User: The target is adenosylmethionine decarboxylase from Bacteria candidate phyla, possibly just one domain, and the binder is a nanobody. How does the starting design sit?

Target: MNKSKKPFTGLHVLGEITTDEVEKLKSLNQTKKYIRNVIKKYNLHELGSFYYKFLEGGGFTGLVSLVESHISIHTWPELGYLTLDVYLCNYSKNNSSATKKIFGEIAMFFKPMKIIKRAIKR

Starting nanobody: EVQLVESGGGLVQPGGSLRLSCVGSGRTYDIASTGWYRQAPGQEPEFLARIFREGSTNYADSVKGRFTISRDLAKSTVYLQMDYLKPEDTAVYYCNALLESTLESAWGQGTQVTVSS

Folding the sequences together gives this model.
């Protein structure tokens, strides 16, 4: 169990990622498949997801609902930039290590040049 | 931990060349990429070039064709070759390593490059 005093306390890792991988920033389907594979790797369960691709040549936004909480992503190919959020609660097990690793694997998919991140217990 | 030390800066005339070195020590196997940045007084830091673990490179438009990033893996060293230097290239140059395990950056202390006639 997490050392938190609450059964639903978890770790929320959020960040800003800079990358020159412009084609990945446009590729909703490639990103969706990658995130789905990461979710399986860490034995998590997707309840549902919503992705929306913006205009031709634009980025996309995605929200993934998990039994343990969520993943969200939003890309700007014109800026070489994306935001990424991974939040897993620690209700049934300690997910804090998984939260950090999931964030890292998704971030590294984009071959980051720079990452600004925060980790928050909530 | 990873430590980075830059060297090779100095005074050079316009049109000249310099090669900067960034020597890494410690857990260098954790480095996902190494990049070069510069900062002139009163200005925001500027990205110049980055080399990734697999060998690919990215350059800022402002330096394409004049600057080249390369590496010597046996020496844990990343280089920035700077050709056709101009007075506006005058700045402190920093190397930066993105660490895979923590997703944090390590920074060197910087090396001064001054381009003046």
């Amino acid at each position: 169990m997490n050392k938190s005093k609450k059964p639903f306390t978890g770790l929320h890792v959020l960040g800003e990622i800079t990358t020159d991988e412009v084609e990945k920033l446009k590729s909703l389907n490639q990103t969706k498949k990658y995130i789905r594979n990461v979710i399986k790797k860490y034995n998590l369960h997707e309840l549902g997801s919503f992705y929306y691709k913006f205009l031709e040549g634009g980025g996309f936004t995605g929200l993934v609902s998990l039994v343990e909480s969520h993943i969200s992503i939003h890309t700007w190919p014109e800026l070489g930039y994306l935001t990424l959020d991974v939040y897993l609660c620690n209700y049934s097990k300690n997910n804090s290590s998984a939260t950090k690793k999931i964030f890292g694997e998704i971030a590294m998919f984009f071959k980051p040049m720079k990452i600004i991140k925060r980790a928050i217990k909530r | 931990e990873v430590q980075l030390v830059e060297s090779g800066g100095g005074l050079v005339q316009p049109g000249g060349s310099l090669r900067l070195s960034c020597v890494g020590s410690g857990r260098t196997y954790d480095i996902a990429s190494t990049g070069w940045y510069r900062q002139a007084p009163g200005q925001e830091p500027e990205f110049l070039a980055r080399i990734f673990r697999e060998g690919s490179t990215n350059y800022a438009d402002s330096v394409k064709g004049r600057f080249t990033i390369s590496r010597d893996l046996a020496k844990s060293t990343v280089y920035l070759q700077m050709d056709y230097l101009k007075p506006e290239d005058t700045a402190v140059y920093y190397c930066n390593a993105l660490l895979e395990s923590t997703l944090e950056s390590a920074w060197g202390q910087g090396t001064q490059v001054t381009v003046s006639s």

Reply: All structures and effects on binding here are computed, not measured. Numbering is sequential along each chain, rather than by an antibody scheme.

The binder's CDR2 meets target loop residues: Phe52 packs against Lys111, Glu54 forms a salt bridge with it, Ser56 hydrogen-bonds to it, and Asn58 hydrogen-bonds to Asp20. Binder Arg50 and framework Phe47 rest on target Met113.

CDR1's Ala32 and CDR3's Glu100 touch the target's helical Met108. Also in CDR3, Leu98 lies against target Pro112 and Ile115, Leu103 reaches target Phe103, Gly104, Ile115 and Lys117, and Glu104 pairs with that lysine. This design is the first template, the running best on which changes are made.

User: What happens in a trial of Ala32Ser, Asn58Asp and Leu103Pro?

Reply: They are expected to reduce affinity greatly, and no reliable pose emerges. Asp58 would put a negative charge beside target Asp20, while proline would constrain CDR3 and remove leucine's reach between the target's helix and strand. Either could matter, as could the more polar Ser32.

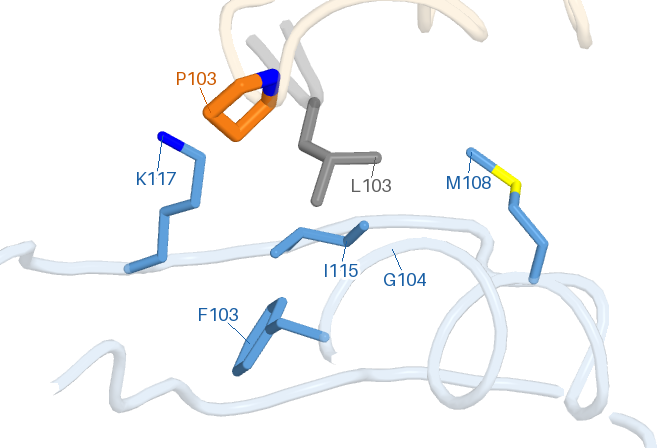
Leu103Pro overlaid on the template pose near target Phe103, Ile115 and Lys117, with the old side chain gray, the new orange and target residues blue. The close-ups each come from a single predicted structure, whose polar contacts are dashed; some don't hold up in repeat predictions, and the text doesn't count them.

User: And Phe52Trp, Glu100Ile and Leu103Gly?

Reply: This set is also expected to reduce affinity sharply, leaving the placement uncertain. Glycine removes the side chain that touches target Phe103 and Ile115, tryptophan may crowd target Lys111, and isoleucine alters the surface facing target Met108. Their effects cannot be separated.

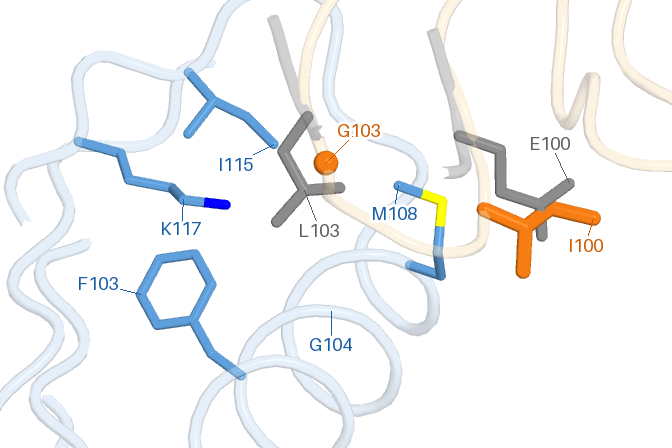
Leu103Gly and Glu100Ile with target Phe103, Met108 and Ile115.

User: What about Arg50Ile, Ser56Trp and Glu100Tyr?

Reply: A large reduction in affinity is expected, with no dependable complex. Isoleucine cannot reproduce Arg50's hydrogen bond to the backbone of target Met113. Bulky rings also replace the residues facing target Lys111 and Met108, and may fit poorly.

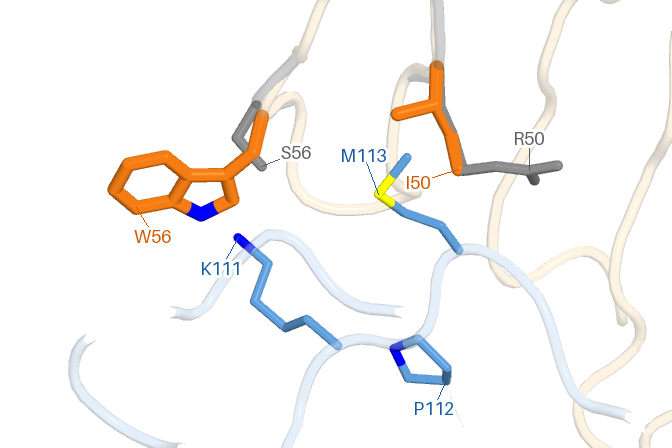
Ser56Trp and Arg50Ile overlaid on the template pose near target Lys111, Pro112 and Met113.

User: What does Ser56Met do alone?

Reply: It is expected to reduce affinity greatly. Methionine lacks the hydroxyl that bonds to target Lys111, and the model finds no convincing arrangement without it. That bond, or serine's small size, seems important in this template.

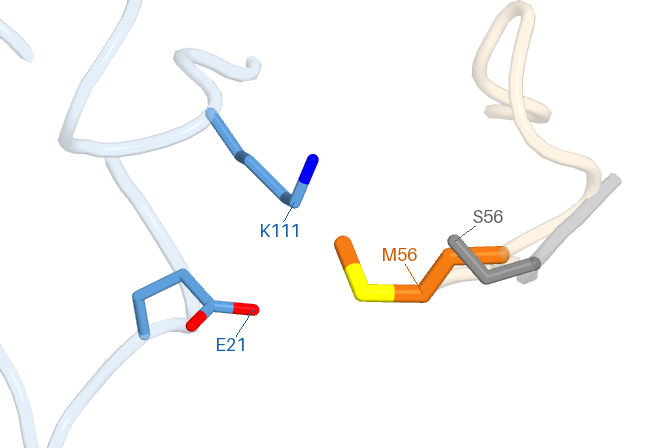
Ser56Met with target Glu21 and Lys111.

User: How do Glu54Asp, Glu104Gly and Ser105Thr fare?

Reply: They are expected to reduce affinity, and the pose is uncertain. Gly104 gives up the salt bridge to target Lys117, a plausible cost. Asp54 shortens the acid facing target Lys111, while binder Ser105 has no consistent contact to lose.

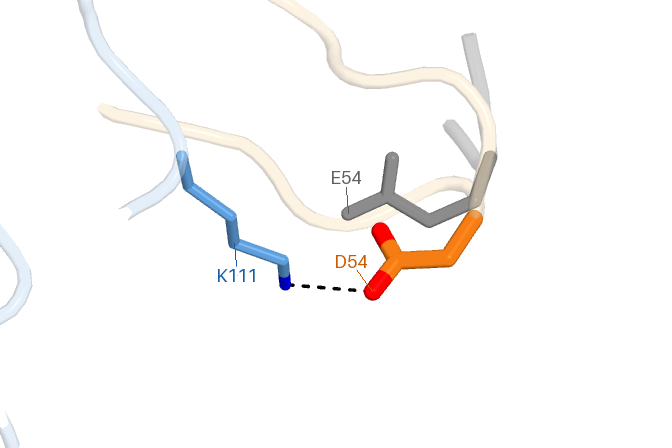
Glu54Asp with target Lys111.

User: Suppose Glu54Asp comes with Asn58Lys.

Reply: The pair is expected to enhance affinity and becomes the template. Asp54 keeps the salt bridge to target Lys111. Lys58 replaces a neutral hydrogen bond with a salt bridge to target Asp20 and also packs against target Met113. Complementary charge is a likely benefit, though neither change is tested alone.

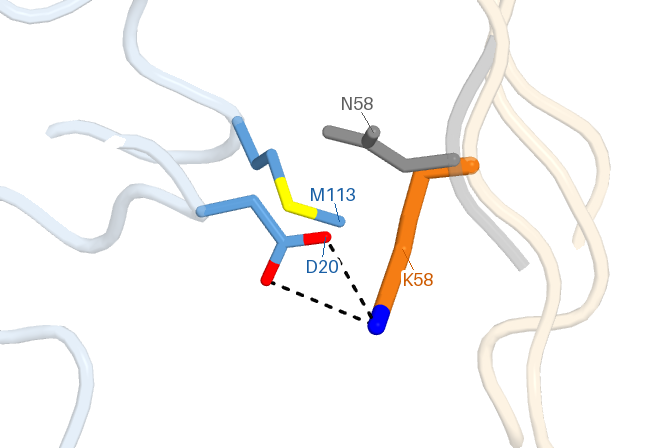
Asn58Lys with target Asp20 and Met113.

User: What follows from Ser56Met, Leu98Phe and Glu100Leu?

Reply: Together they are expected to enhance affinity, so all carry forward. The binder shifts position. Met56 packs against target Glu21 and Lys111, and Phe98 lies on target Met108 and Ile115, no longer touching Pro112. Leu100 leaves target Met108 for Lys101, Gly104 and Glu105 in the helix, where glycine's missing side chain may leave room for leucine and where an acid might be repelled by Glu105.

Binder Phe52 now reaches target Met108, and Lys58 gains a salt bridge to target Glu21. Binder Phe47 and Arg50 stop packing on target Met113, and Leu103 leaves target Gly104. Ser56Met fares badly alone on the starting design, so its effect appears to depend on its neighbours.

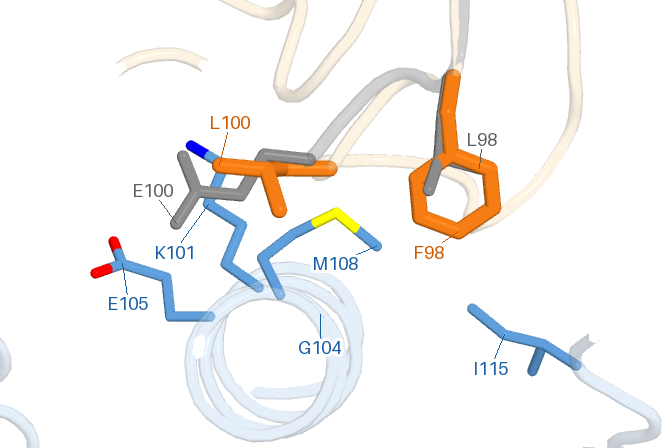
Leu98Phe and Glu100Leu near target Gly104, Met108 and Ile115, with the old binder overlaid on the new pose.

User: Next, Phe52Trp, Asp54Leu and Leu103Lys?

Reply: These are expected to reduce affinity substantially, without a trustworthy pose. Leu54 cannot pair with target Lys111, and Lys103 would bring positive charge toward target Lys100 and Lys117. Tryptophan may also be too large for Phe52's place among target Met108, Lys111 and Pro112.

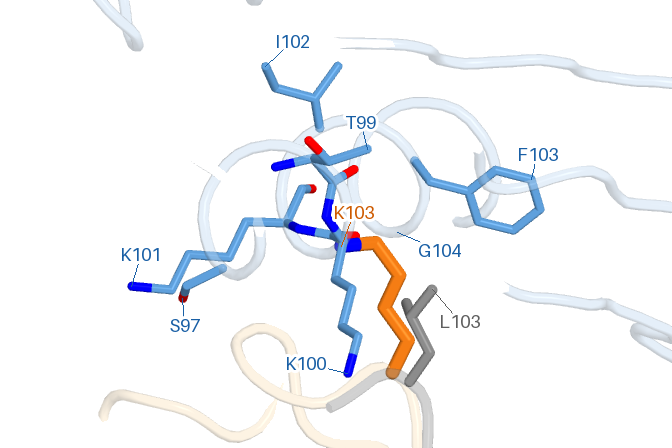
Leu103Lys overlaid on the template pose near target Lys100 and Phe103.

User: How about Leu100His with Thr102Asp?

Reply: A steep reduction in affinity is expected, and the binder has no clear placement. A polar histidine ring may fit the target helix around Gly104 less well than leucine does. Binder Thr102 only grazes target Lys100, but aspartate could still disturb the loop.

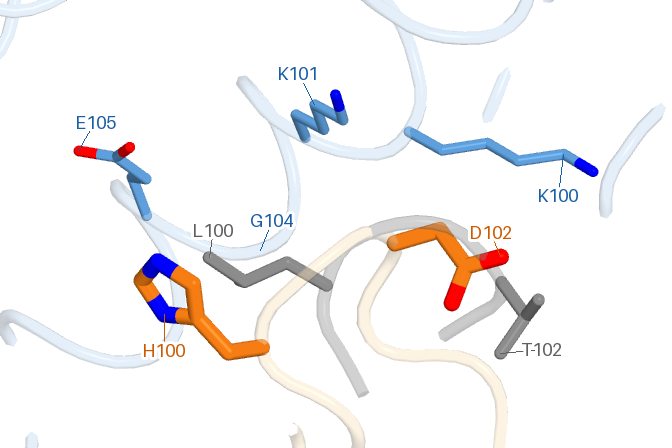
Leu100His and Thr102Asp with target Lys100, Lys101, Gly104 and Glu105.

User: And Thr102Gln by itself?

Reply: It is expected to leave affinity about the same, and the template stays. Glutamine, like threonine, just brushes target Lys100, so this neutral polar swap has little contact to alter.

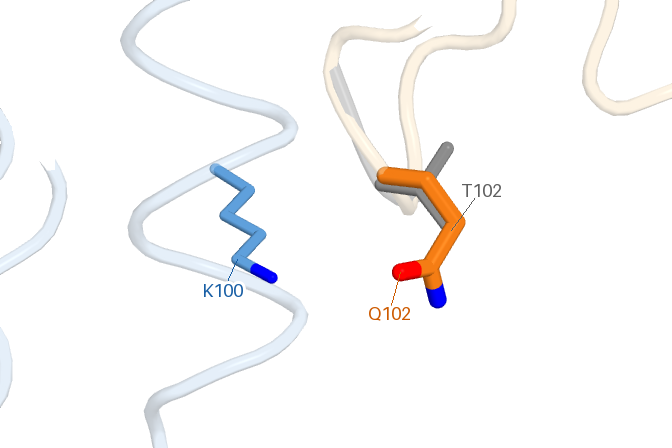
Thr102Gln with target Lys100.

User: What of Phe52Pro, Phe98Tyr and Leu100Gly?

Reply: They are expected to reduce affinity. Pro52 and Gly100 make no lasting target contact, while Tyr98 leaves target Met108 but stays on Ile115 and hydrogen-bonds to its backbone. In the shifted pose, binder Tyr37 and Phe47 engage target Met113, but Ala32 loses target Met108, and Asp54 and Met56 lose target Lys111. The new contacts apparently cannot make up for those lost on the helix and loop.

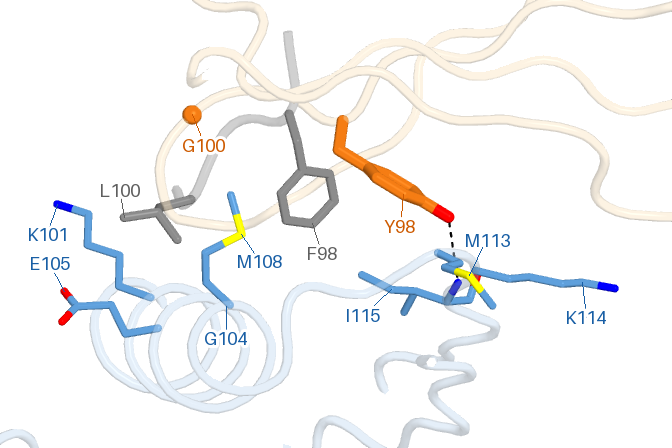
Phe98Tyr and Leu100Gly with target Gly104, Met108, Met113 and Ile115.

User: Take Phe52Leu, Leu100Phe and Glu104Arg.

Reply: Affinity is expected to be greatly reduced, with no credible pose. Arg104 would turn the attraction to target Lys117 into repulsion. Leu52 also removes the ring against target Met108, and Phe100 may be too bulky against the helix.

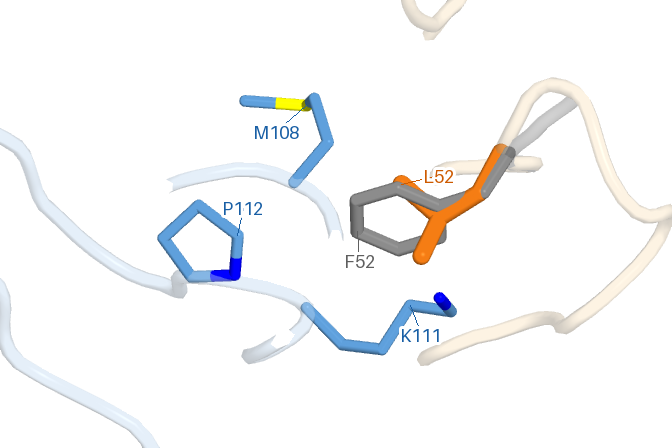
Phe52Leu overlaid on the template pose near target Met108, Lys111 and Pro112.

User: What does Leu100Ile do?

Reply: This change is expected to reduce affinity sharply, leaving the complex unresolved. Isoleucine is as large as leucine and similarly hydrophobic, but branches closer to the backbone. That suggests shape matters, either for the fit against target Lys101, Gly104 and Glu105 or for CDR3's conformation.

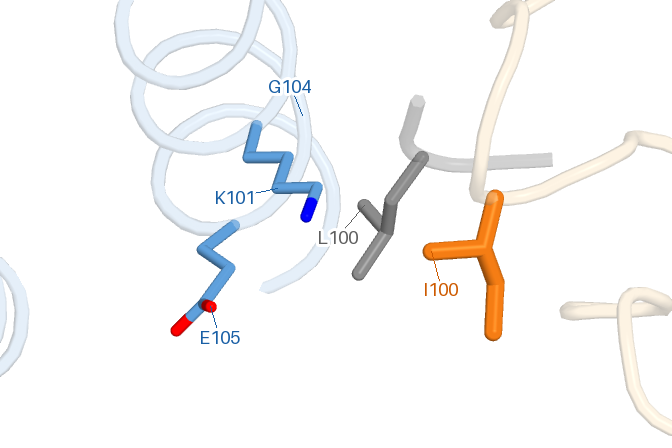
Leu100Ile with target Lys101, Gly104 and Glu105.

User: And Phe52Gln?

Reply: It too is expected to reduce affinity greatly, with no settled pose. Phenylalanine offers a flat, nonpolar face to target Met108, Pro112 and the hydrocarbon stem of Lys111. Flexible, polar glutamine probably cannot replace that surface.

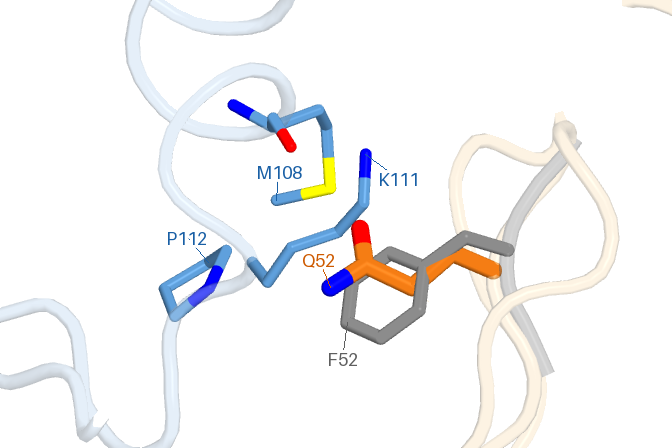
Phe52Gln with target Met108, Lys111 and Pro112.

User: What comes of Ser33Pro and Asp54Glu?

Reply: The pair is expected to reduce affinity heavily, and the pose is unreliable. Binder Ser33 hardly meets target Met108, but proline could distort CDR1. Glu54 keeps its charge and pairs with target Lys111 in the starting design, although its extra length may not suit the shifted pose.

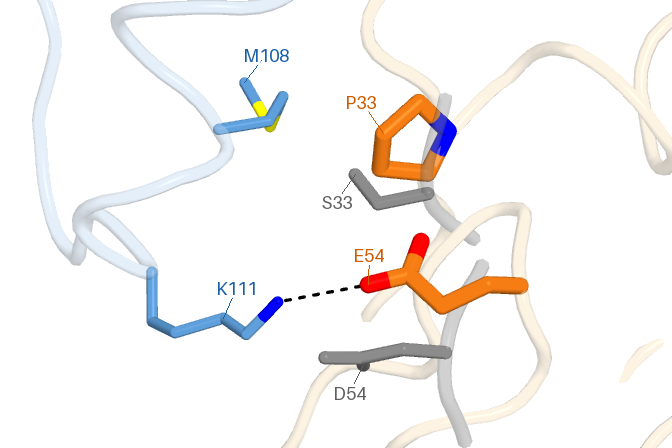
Asp54Glu and Ser33Pro with target Met108 and Lys111.

User: Consider Met56Ser, Lys58Tyr and Leu103Ile.

Reply: A major reduction in affinity is expected, with no firm placement. Tyr58 cannot form lysine's salt bridges to target Asp20 and Glu21, and Ser56 offers less packing against target Lys111. Ile103 reshapes a residue that touches target Phe103 and bonds through its backbone to target Lys117. Any of these could contribute.

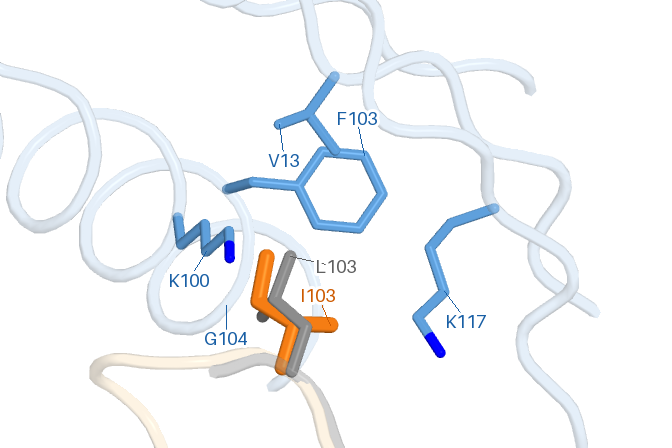
Leu103Ile overlaid on the template pose near target Lys100, Phe103 and Lys117.

User: What about Phe52Leu, Phe98Met and Leu100Met?

Reply: They are expected to reduce affinity greatly, and no convincing complex forms in the model. All remain hydrophobic, but the rings flanking target Met108 disappear and a flexible chain replaces leucine at target Gly104. Nonpolar character alone seems insufficient.

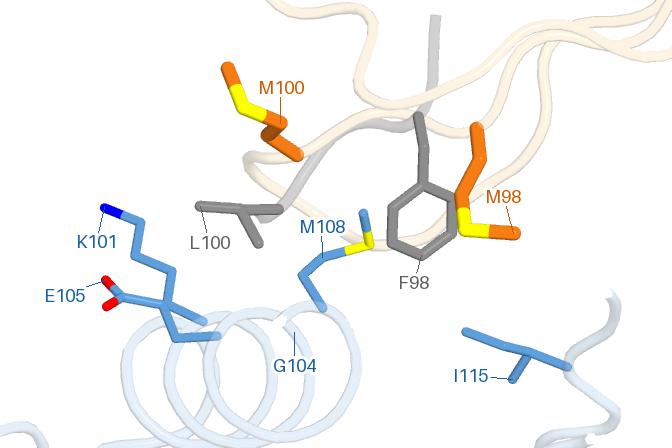
Phe98Met and Leu100Met with target Gly104, Met108 and Ile115.

User: And Phe52Tyr, Ser101Asp and Leu103Phe?

Reply: These are expected to reduce affinity by a wide margin, leaving the pose in doubt. Tyr52 adds a hydroxyl to a packed site, and binder Phe103 may crowd the target's Phe103. Asp101 could in principle attract target Lys100 and Lys101, which serine only skims, but no benefit is evident in this combination.

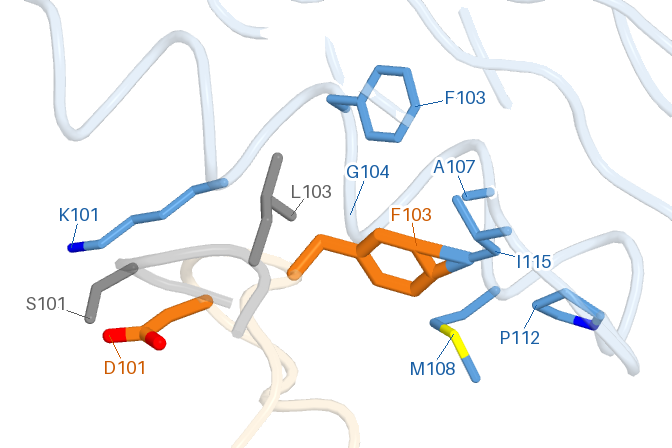
Leu103Phe and Ser101Asp with target Lys101, Phe103 and Ile115.

User: What does Tyr29Asp do?

Reply: It is expected to enhance affinity and joins the template. Neither residue at this CDR1 position touches the target consistently, so contacts do not explain the result. Added negative charge might suit the lysine-rich target surface, or the loop might settle differently, but both are conjectures.

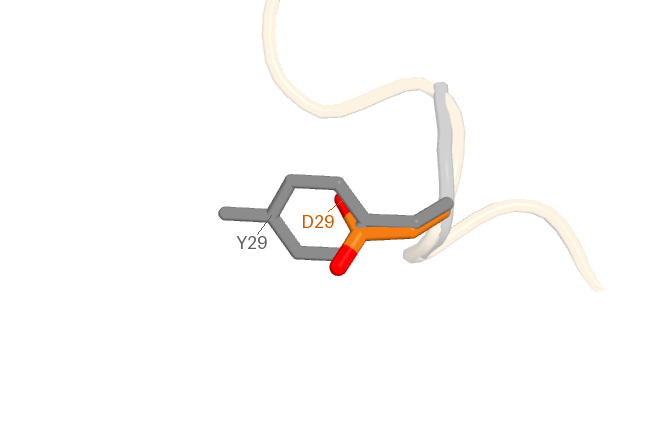
Tyr29Asp, with no target residue close enough to be drawn.

User: Which design is best overall?

Reply: The one carrying Tyr29Asp, Glu54Asp, Ser56Met, Asn58Lys, Leu98Phe and Glu100Leu. It is expected to enhance affinity greatly over the start, and its interface is predicted with confidence.

Final nanobody: EVQLVESGGGLVQPGGSLRLSCVGSGRTDDIASTGWYRQAPGQEPEFLARIFRDGMTKYADSVKGRFTISRDLAKSTVYLQMDYLKPEDTAVYYCNAFLLSTLESAWGQGTQVTVSS

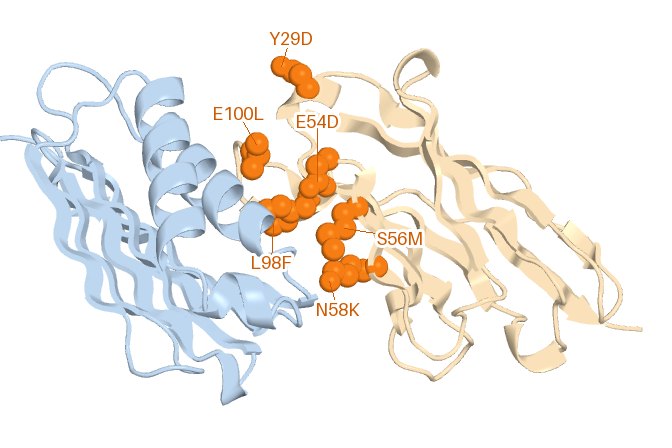
The whole final complex, with the target pale blue, the binder pale orange and side chains that differ from the start as orange spheres.

User: What does this target want from a binder?

Reply: The predictions favor well-shaped hydrophobic side chains bordered by complementary charges. Binder Phe52 and Phe98 pack around target Met108, with Ala32 alongside. Leu100 fits the helix at target Gly104, and Leu103 rests against target Phe103 and Lys117. The clearest evidence is for Phe52 and Leu100, where the single changes to glutamine and isoleucine, respectively, are expected to reduce affinity greatly.

Around that core, the predictions favor acids at binder positions 54 and 104 for target Lys111 and Lys117, and lysine at 58 for target Asp20 and Glu21. Methionine at 56 is supported only with the accompanying changes. Binder position 102 tolerates glutamine, and 29 favors aspartate over tyrosine without direct contact.

They argue against removing or reversing those charges, replacing the leucines, or assuming similar hydrophobic residues are interchangeable, though much of that evidence comes from combined changes. Binder Arg27 and Arg53 remain close to target Lys101 and Lys41, respectively, and relieving those like-charge approaches is untested.